# Fitting a helical minibinder to a lipoate–protein ligase

This site poses a mixed chemical problem: aromatic rings on β-strands lie beside loops rich in glycine and charged residues. A binder has to cover greasy surface while leaving the nearby polar groups either paired or in water. The target is a lipoate–protein ligase from Candidatus Woesearchaeota, possibly just one domain of it. All structures and binding outcomes here come from a prediction model, and none has been measured in an assay.

Target sequence: MMLKSIYKPDGGKLVRIEVDLLDNSINQIKICGDFFLHPEDGLEMIEANLVGIRMMERDIRMSIKQTVETKRLTLFGITPKDIAKAVMMAR

Starting binder, 93 residues: SREEMIKLLEELVDLLEKMSEKDFEELLKKYKGKDERAYILVSVARQMKKKILEKGGFPPENKEKYVESFYDVFKKDPEDLKILVKILRNYLQ

Folding the sequences together gives this model.
Amino acid sequence: MMLKSIYKPDGGKLVRIEVDLLDNSINQIKICGDFFLHPEDGLEMIEANLVGIRMMERDIRMSIKQTVETKRLTLFGITPKDIAKAVMMAR
Amino acid sequence: SREEMIKLLEELVDLLEKMSEKDFEELLKKYKGKDERAYILVSVARQMKKKILEKGGFPPENKEKYVESFYDVFKKDPEDLKILVKILRNYLQ
Repeated sequence: MMLKSIYKPDGGKLVRIEVDLLDNSINQIKICGDFFLHPEDGLEMIEANLVGIRMMERDIRMSIKQTVETKRLTLFGITPKDIAKAVMMAR
Repeated sequence: SREEMIKLLEELVDLLEKMSEKDFEELLKKYKGKDERAYILVSVARQMKKKILEKGGFPPENKEKYVESFYDVFKKDPEDLKILVKILRNYLQ
């Protein structure tokens, strides 16, 4: 069952989430929005690394931060905290 | 300041209209492996033009909408906007 959210952080760009849960962990996730990032495939890396993460704000935020750091992603108009909040809003 | 950013964004939209795909490719080639910040900013500018073209292009009535939309893209680091505008302006001179 796909849960959905739309969130516009103050001072940031809109993010849209579709997420499917298995045993309170992320089974599938799609992240879209009006923000930009480099490299362009970095969003898919974030999505892939969220699979299996517990549906808990801190776990999600830290997974995104780790991906940004290890894959050297640059985000324009959005932060890992913003994305994590949007995911949690889908519950 | 907000007013300074709005003026830079208005210029950015005008510069993006003038930049061709070949211009972007030339700038990306120039900066690849030489100036990572410039390379990333030119790459994002290319993405911005693609999005503008998908949303109806550059008729004058669309400009304010793009300026408002891009404000939050650069709000947290306005120096990125200044650098990008300077790169495109200098290239197109």

The binder initially lays helices 3 and 4 across the target's F36, H38 and F76, with helix 4 reaching the loop from K8 to K13. Every mutation is in the binder, and each variant is built on and compared with the current lead.

## The F36 face and its borders

Q47A+K51R is predicted to be beneficial and becomes the current lead. A47 stays against target F36 but gives up the glutamine's contact with target E40 and its hydrogen bond to the L37 backbone. R51 keeps the lysine's contact with F36 and adds hydrogen bonds to the target backbone at D34 and F35. Arginine's broad, donor-rich tip suits exposed backbone carbonyls, although the gain cannot be assigned to either mutation alone.

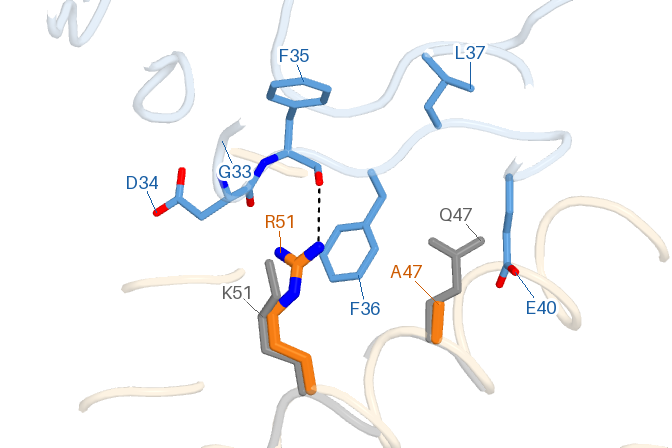
Q47A+K51R near target D34, F35, F36, L37 and E40, with old side chains gray, new ones orange and target residues blue. Each close-up shows one of several predicted models, with close polar atoms joined by dashes; the discussion ignores those that don't recur across predictions.

With A47W+D72L, predicted binding is much weaker. The tryptophan spreads over target D34, F35 and F36, while binder R51 trades its backbone hydrogen bonds for a salt bridge to D34 and binder M48 leaves F36. L72 cannot keep the aspartate's salt bridge to target K8. Crowding, the lost charge pair or both could be responsible.

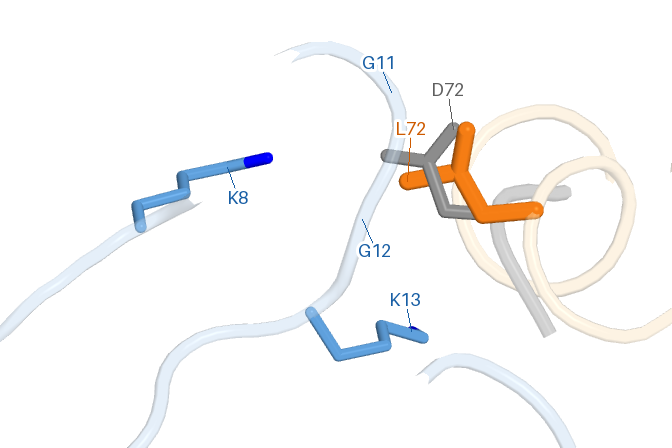
D72L beside target K8, G11, G12 and K13.

S43D+V73T is predicted to be deleterious. Binder S43 only grazes target H38, whereas D43 presses against it and forms a hydrogen bond. T73 keeps the valine's contacts with target F36 and F76 but loses K13. The new hydrogen bond may not repay the cost of partly removing a carboxylate from water.

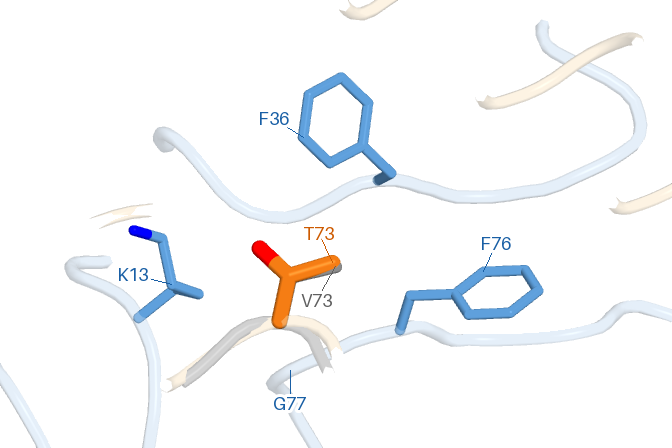
V73T among target K13, F36, F76 and G77.

R51K+V73L weakens predicted binding sharply. K51 forms a salt bridge with target D34 in place of the arginine's backbone hydrogen bonds. L73 touches the same target residues as valine, but binder F70 comes off F36, perhaps displaced by the longer side chain. The two effects cannot be separated.

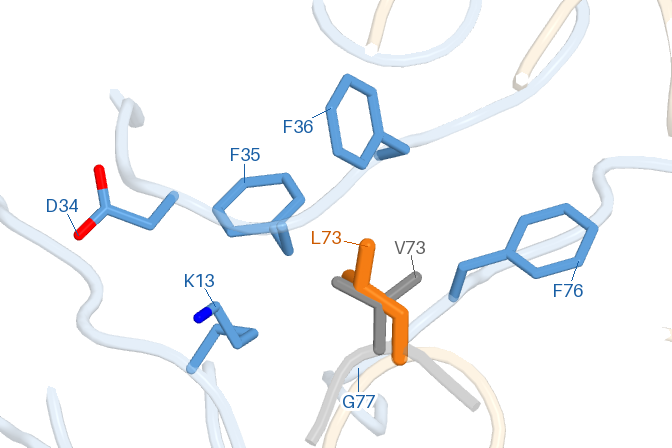
V73L with target K13, D34, F35, F36, F76 and G77.

## Around F76 and H38

D77K gives stronger predicted binding and joins the current lead. The aspartate, in a binder loop, has no steady target contact, while the lysine lies against target F76. Binder F74 now meets that ring too, and binder V73 gains a backbone-to-backbone hydrogen bond with target G77. Lysine's long hydrocarbon stem is probably a better neighbor for an aromatic ring than a short carboxylate, letting this end of helix 4 settle closer.

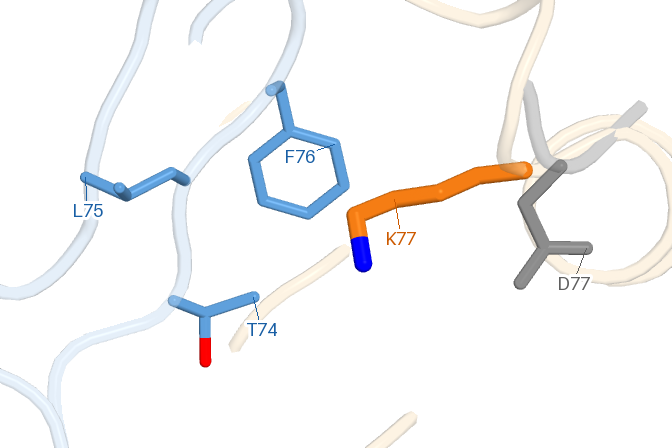
D77K next to target T74, L75 and F76.

Y39F is predicted to be neutral, so the lead keeps its tyrosine. Either ring rests on target H38, which suggests the hydroxyl contributes little.

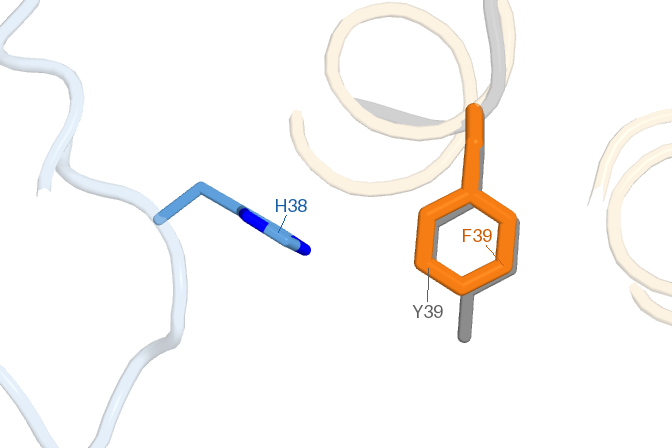
Y39F beside target H38.

## The central contacts and their rim

For A47G+R51Q, the prediction is strongly deleterious. G47 hardly reaches target F36, and Q51 touches that ring without making the arginine's backbone hydrogen bonds. Binder F70 also loses F36, and binder I40 loses target T74. Glycine tends to loosen a helix, which could compound the missing contacts.

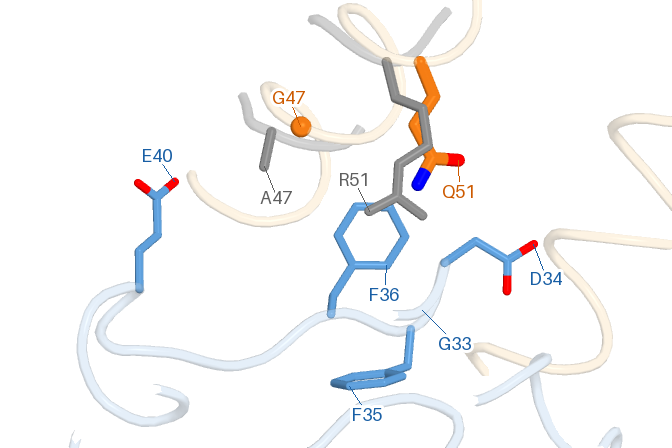
A47G+R51Q near target G33, D34, F35, F36 and E40.

S43L makes predicted binding far weaker. The leucine leans on target H38, but binder Y39 and I40 both lose that residue, and I40 loses target F76 as well. New salt bridges from binder K75 and K76 to target D10 do not compensate. There seems to be too little room for leucine without dislodging its neighbors.

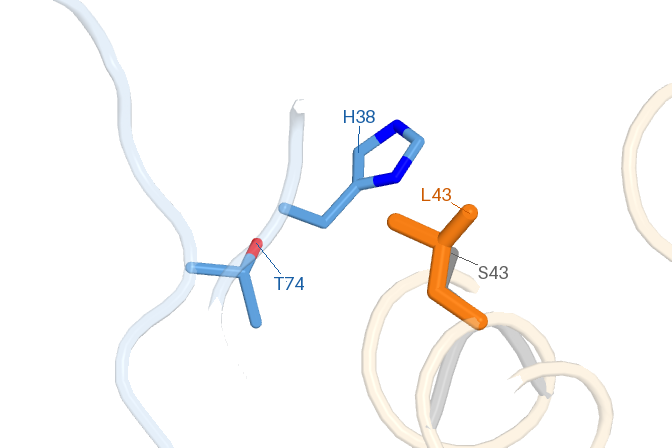
S43L near target H38 and T74, with the old binder laid onto the new pose.

S43A+V73A is also predicted to be strongly deleterious. Like serine, A43 just brushes target H38. A73 keeps target F36 and the backbone bond to G77, but no longer reaches K13 or F76. Lost packing at position 73 is the more visible explanation, though the missing serine hydroxyl may also count.

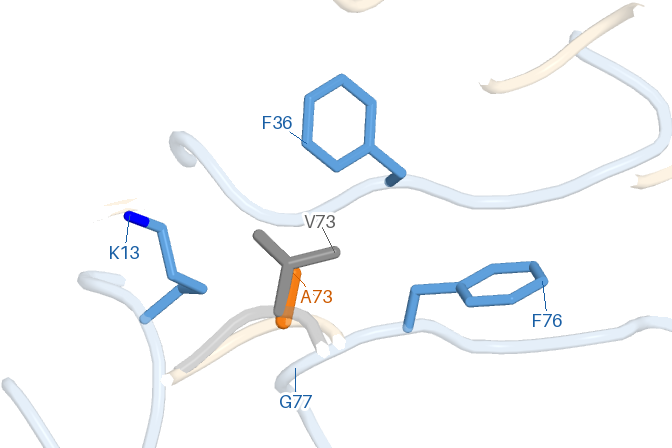
V73A with target K13, F36, F76 and G77.

## Helix 4 and the glycine-rich loop

E26K+K75E leaves predicted binding about the same and is not carried forward. Binder position 26 has no steady target contact, and position 75 only skims target G11 with either charge.

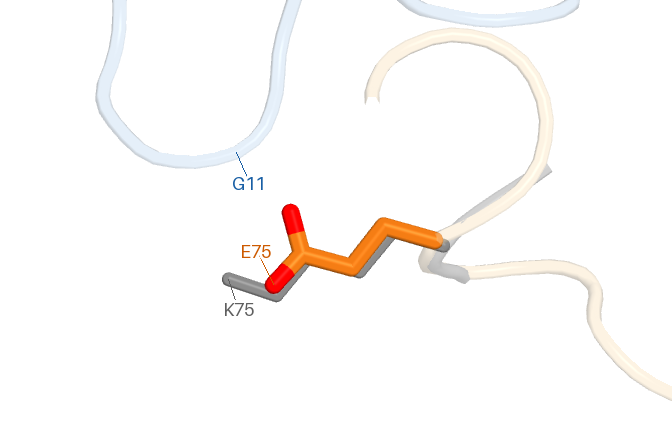
K75E near target G11.

Predicted binding is weaker with A47S+D72E. S47 keeps target F36 and adds a hydrogen bond to target E40. E72 forms salt bridges with target K8 and K13, but loses the aspartate's close fit against G11 and G12, and binder V73 loses its bond to target G77. The longer acid may hold helix 4 away from the loop, or serine may suit the F36 face less well than alanine.

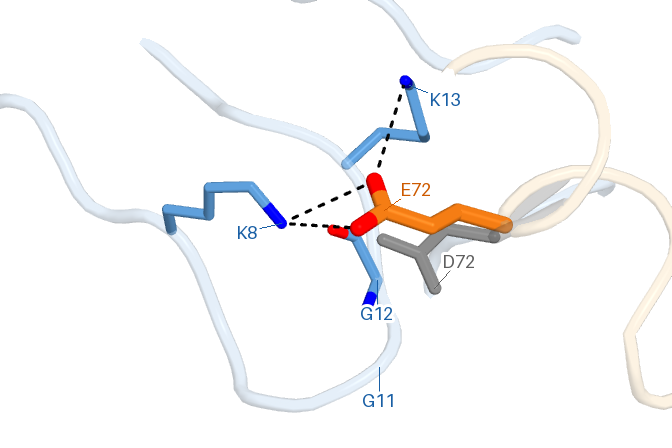
D72E beside target K8, G11, G12 and K13.

A45G+V73T comes out neutral in the prediction, and the lead is unchanged. Neither residue at binder position 45 makes steady target contact. T73 loses target K13 but holds F36, F76 and the G77 backbone bond, while binder D80 picks up a contact with F76.

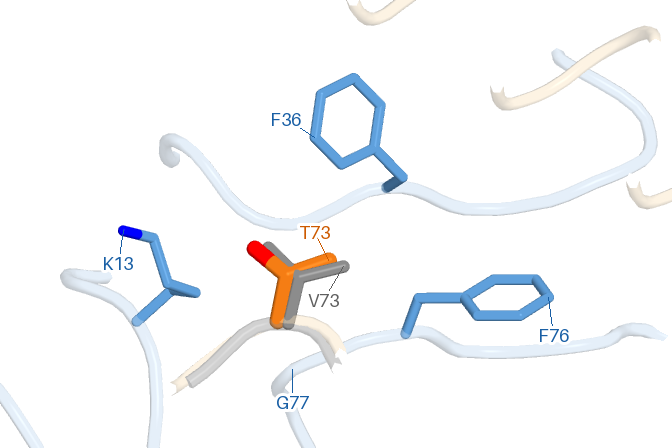
V73T with target K13, F36, F76 and G77.

K63R+E68K makes no appreciable difference to predicted binding and is not kept. Both positions are on helix 4, but neither engages the target steadily before or after.

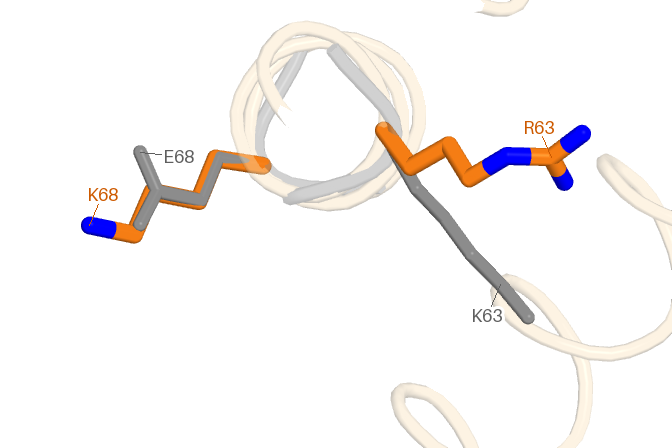
K63R+E68K, with no target residue close enough to be drawn.

V73T alone is predicted to be neutral, and valine stays. Threonine has nearly the same branched shape and again preserves the contacts with target F36, F76 and G77, losing only K13. This points toward S43D as the problem in S43D+V73T, although that variant was built before D77K entered the lead.

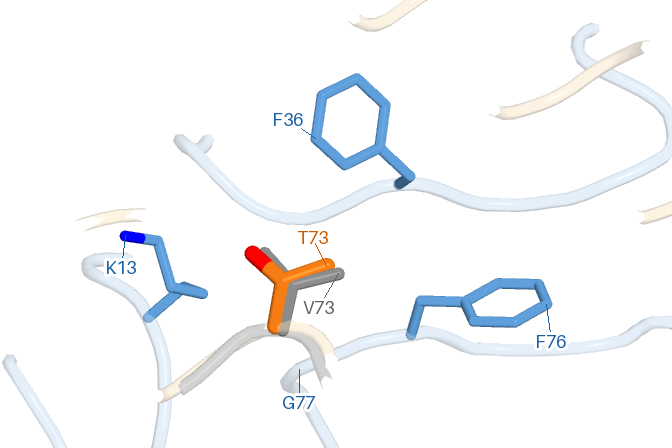
V73T on its own, beside target K13, F36, F76 and G77.

## Where helices 3 and 4 meet the aromatic patch

R51Q+F70E brings a large drop in predicted binding. Q51 hydrogen-bonds to the target backbone at D34 but not F35, and E70 exchanges the phenylalanine's contact with target F36 for a salt bridge to K13. The binder shifts: its Y39 and I40 leave target H38, I40 also leaves F76, and its D72 ends up near the like charge of target D10. Uncovering F36 plausibly removes an anchor, though both mutations do that.

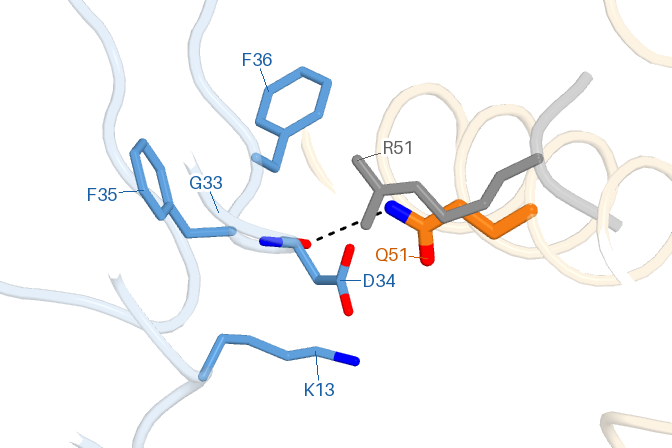
R51Q near target K13, G33, D34, F35 and F36.

V44Q is predicted to be severely deleterious. Binder V44 touches both target F36 and F76, and with glutamine the model cannot place the binder reliably. A longer, polar side chain probably fits poorly between those rings, but there are no trustworthy new contacts to inspect.

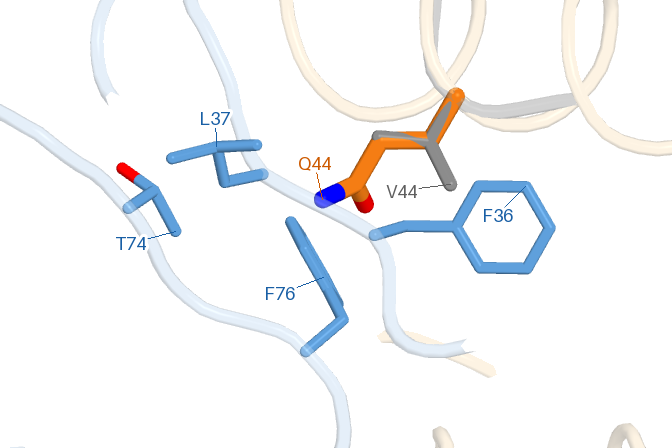
V44Q laid onto the earlier design's pose, with target F36, L37, T74 and F76.

V67T has essentially no effect on predicted binding and is left out. This helix 4 position has no steady target contact with either side chain.

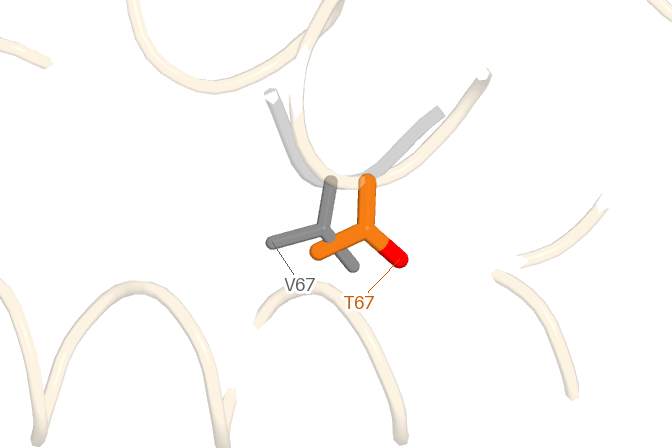
V67T, with no target residue near enough to be shown.

With V44W, predicted binding is far weaker. Again the binder has no reliable placement. Tryptophan is hydrophobic but much larger than valine, so taken with V44Q, this suggests that the space between target F36 and F76 needs a compact side chain.

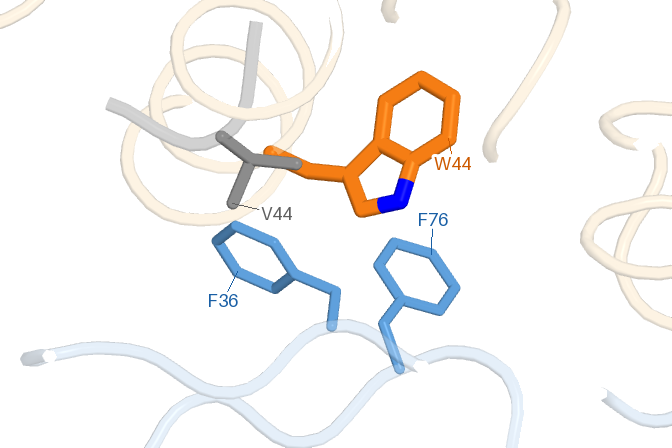
V44W beside target F36 and F76.

I40L+F74W is predicted to be highly deleterious. L40 still touches target H38, T74 and F76, and W74 still touches F76. However, binder L41 loses F76 and binder V73 loses its backbone bond to target G77. Altered branching or the larger ring may disturb the fit, and this pair cannot show which.

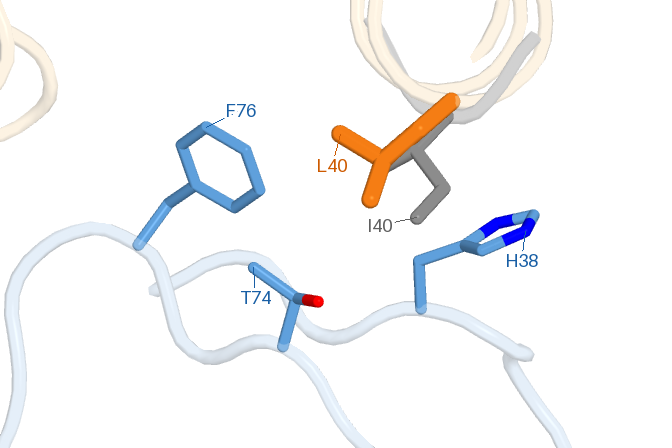
I40L against target H38, T74 and F76.

## What the site asks of a binder

The best design carries Q47A+K51R+D77K. Its predicted binding is much stronger than that of the start, and its interface is modelled with confidence.

Final binder: SREEMIKLLEELVDLLEKMSEKDFEELLKKYKGKDERAYILVSVARAMKKRILEKGGFPPENKEKYVESFYDVFKKKPEDLKILVKILRNYLQ

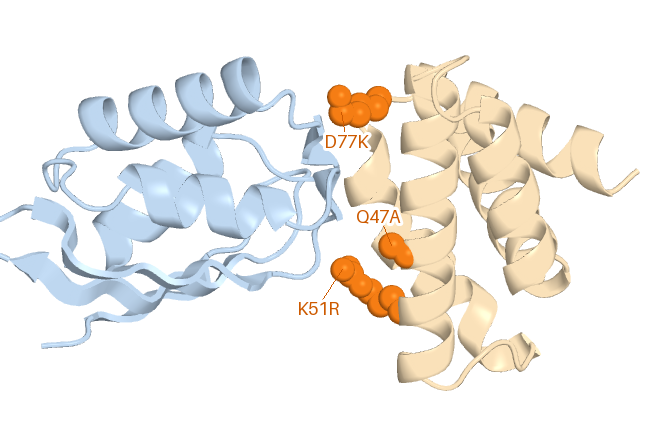
The whole final complex, with the target pale blue, the binder pale orange and side chains that differ from the start as orange spheres.

The predictions favor closely fitted, mostly nonpolar cover for the target's F36 and F76. Binder V44 and V73 span both rings. Position 44 tolerates neither glutamine nor tryptophan, while position 73 accepts valine or the similarly shaped threonine. Binder A47, M48 and F70 surround F36, and binder I40, L41, F74 and the lysine at 77 surround F76. Against target H38, they favor tyrosine or phenylalanine at binder position 39, with a small serine retained at 43.

At the edges, the favored design uses binder R51 to bond to the target backbone at D34 and F35, and the short acid D72 to pair with target K8 while staying close to G11 and G12. The evidence for R51, A47 and D72 comes only from paired mutations. Binder S69 also hydrogen-bonds to target K13, and binder E36 forms a salt bridge with target R72, though neither is tested by mutation.

The predictions argue against extra bulk at binder positions 43 and 44, and against buying a new salt bridge or hydrogen bond at the expense of existing packing. Mutations away from the interface make little predicted difference.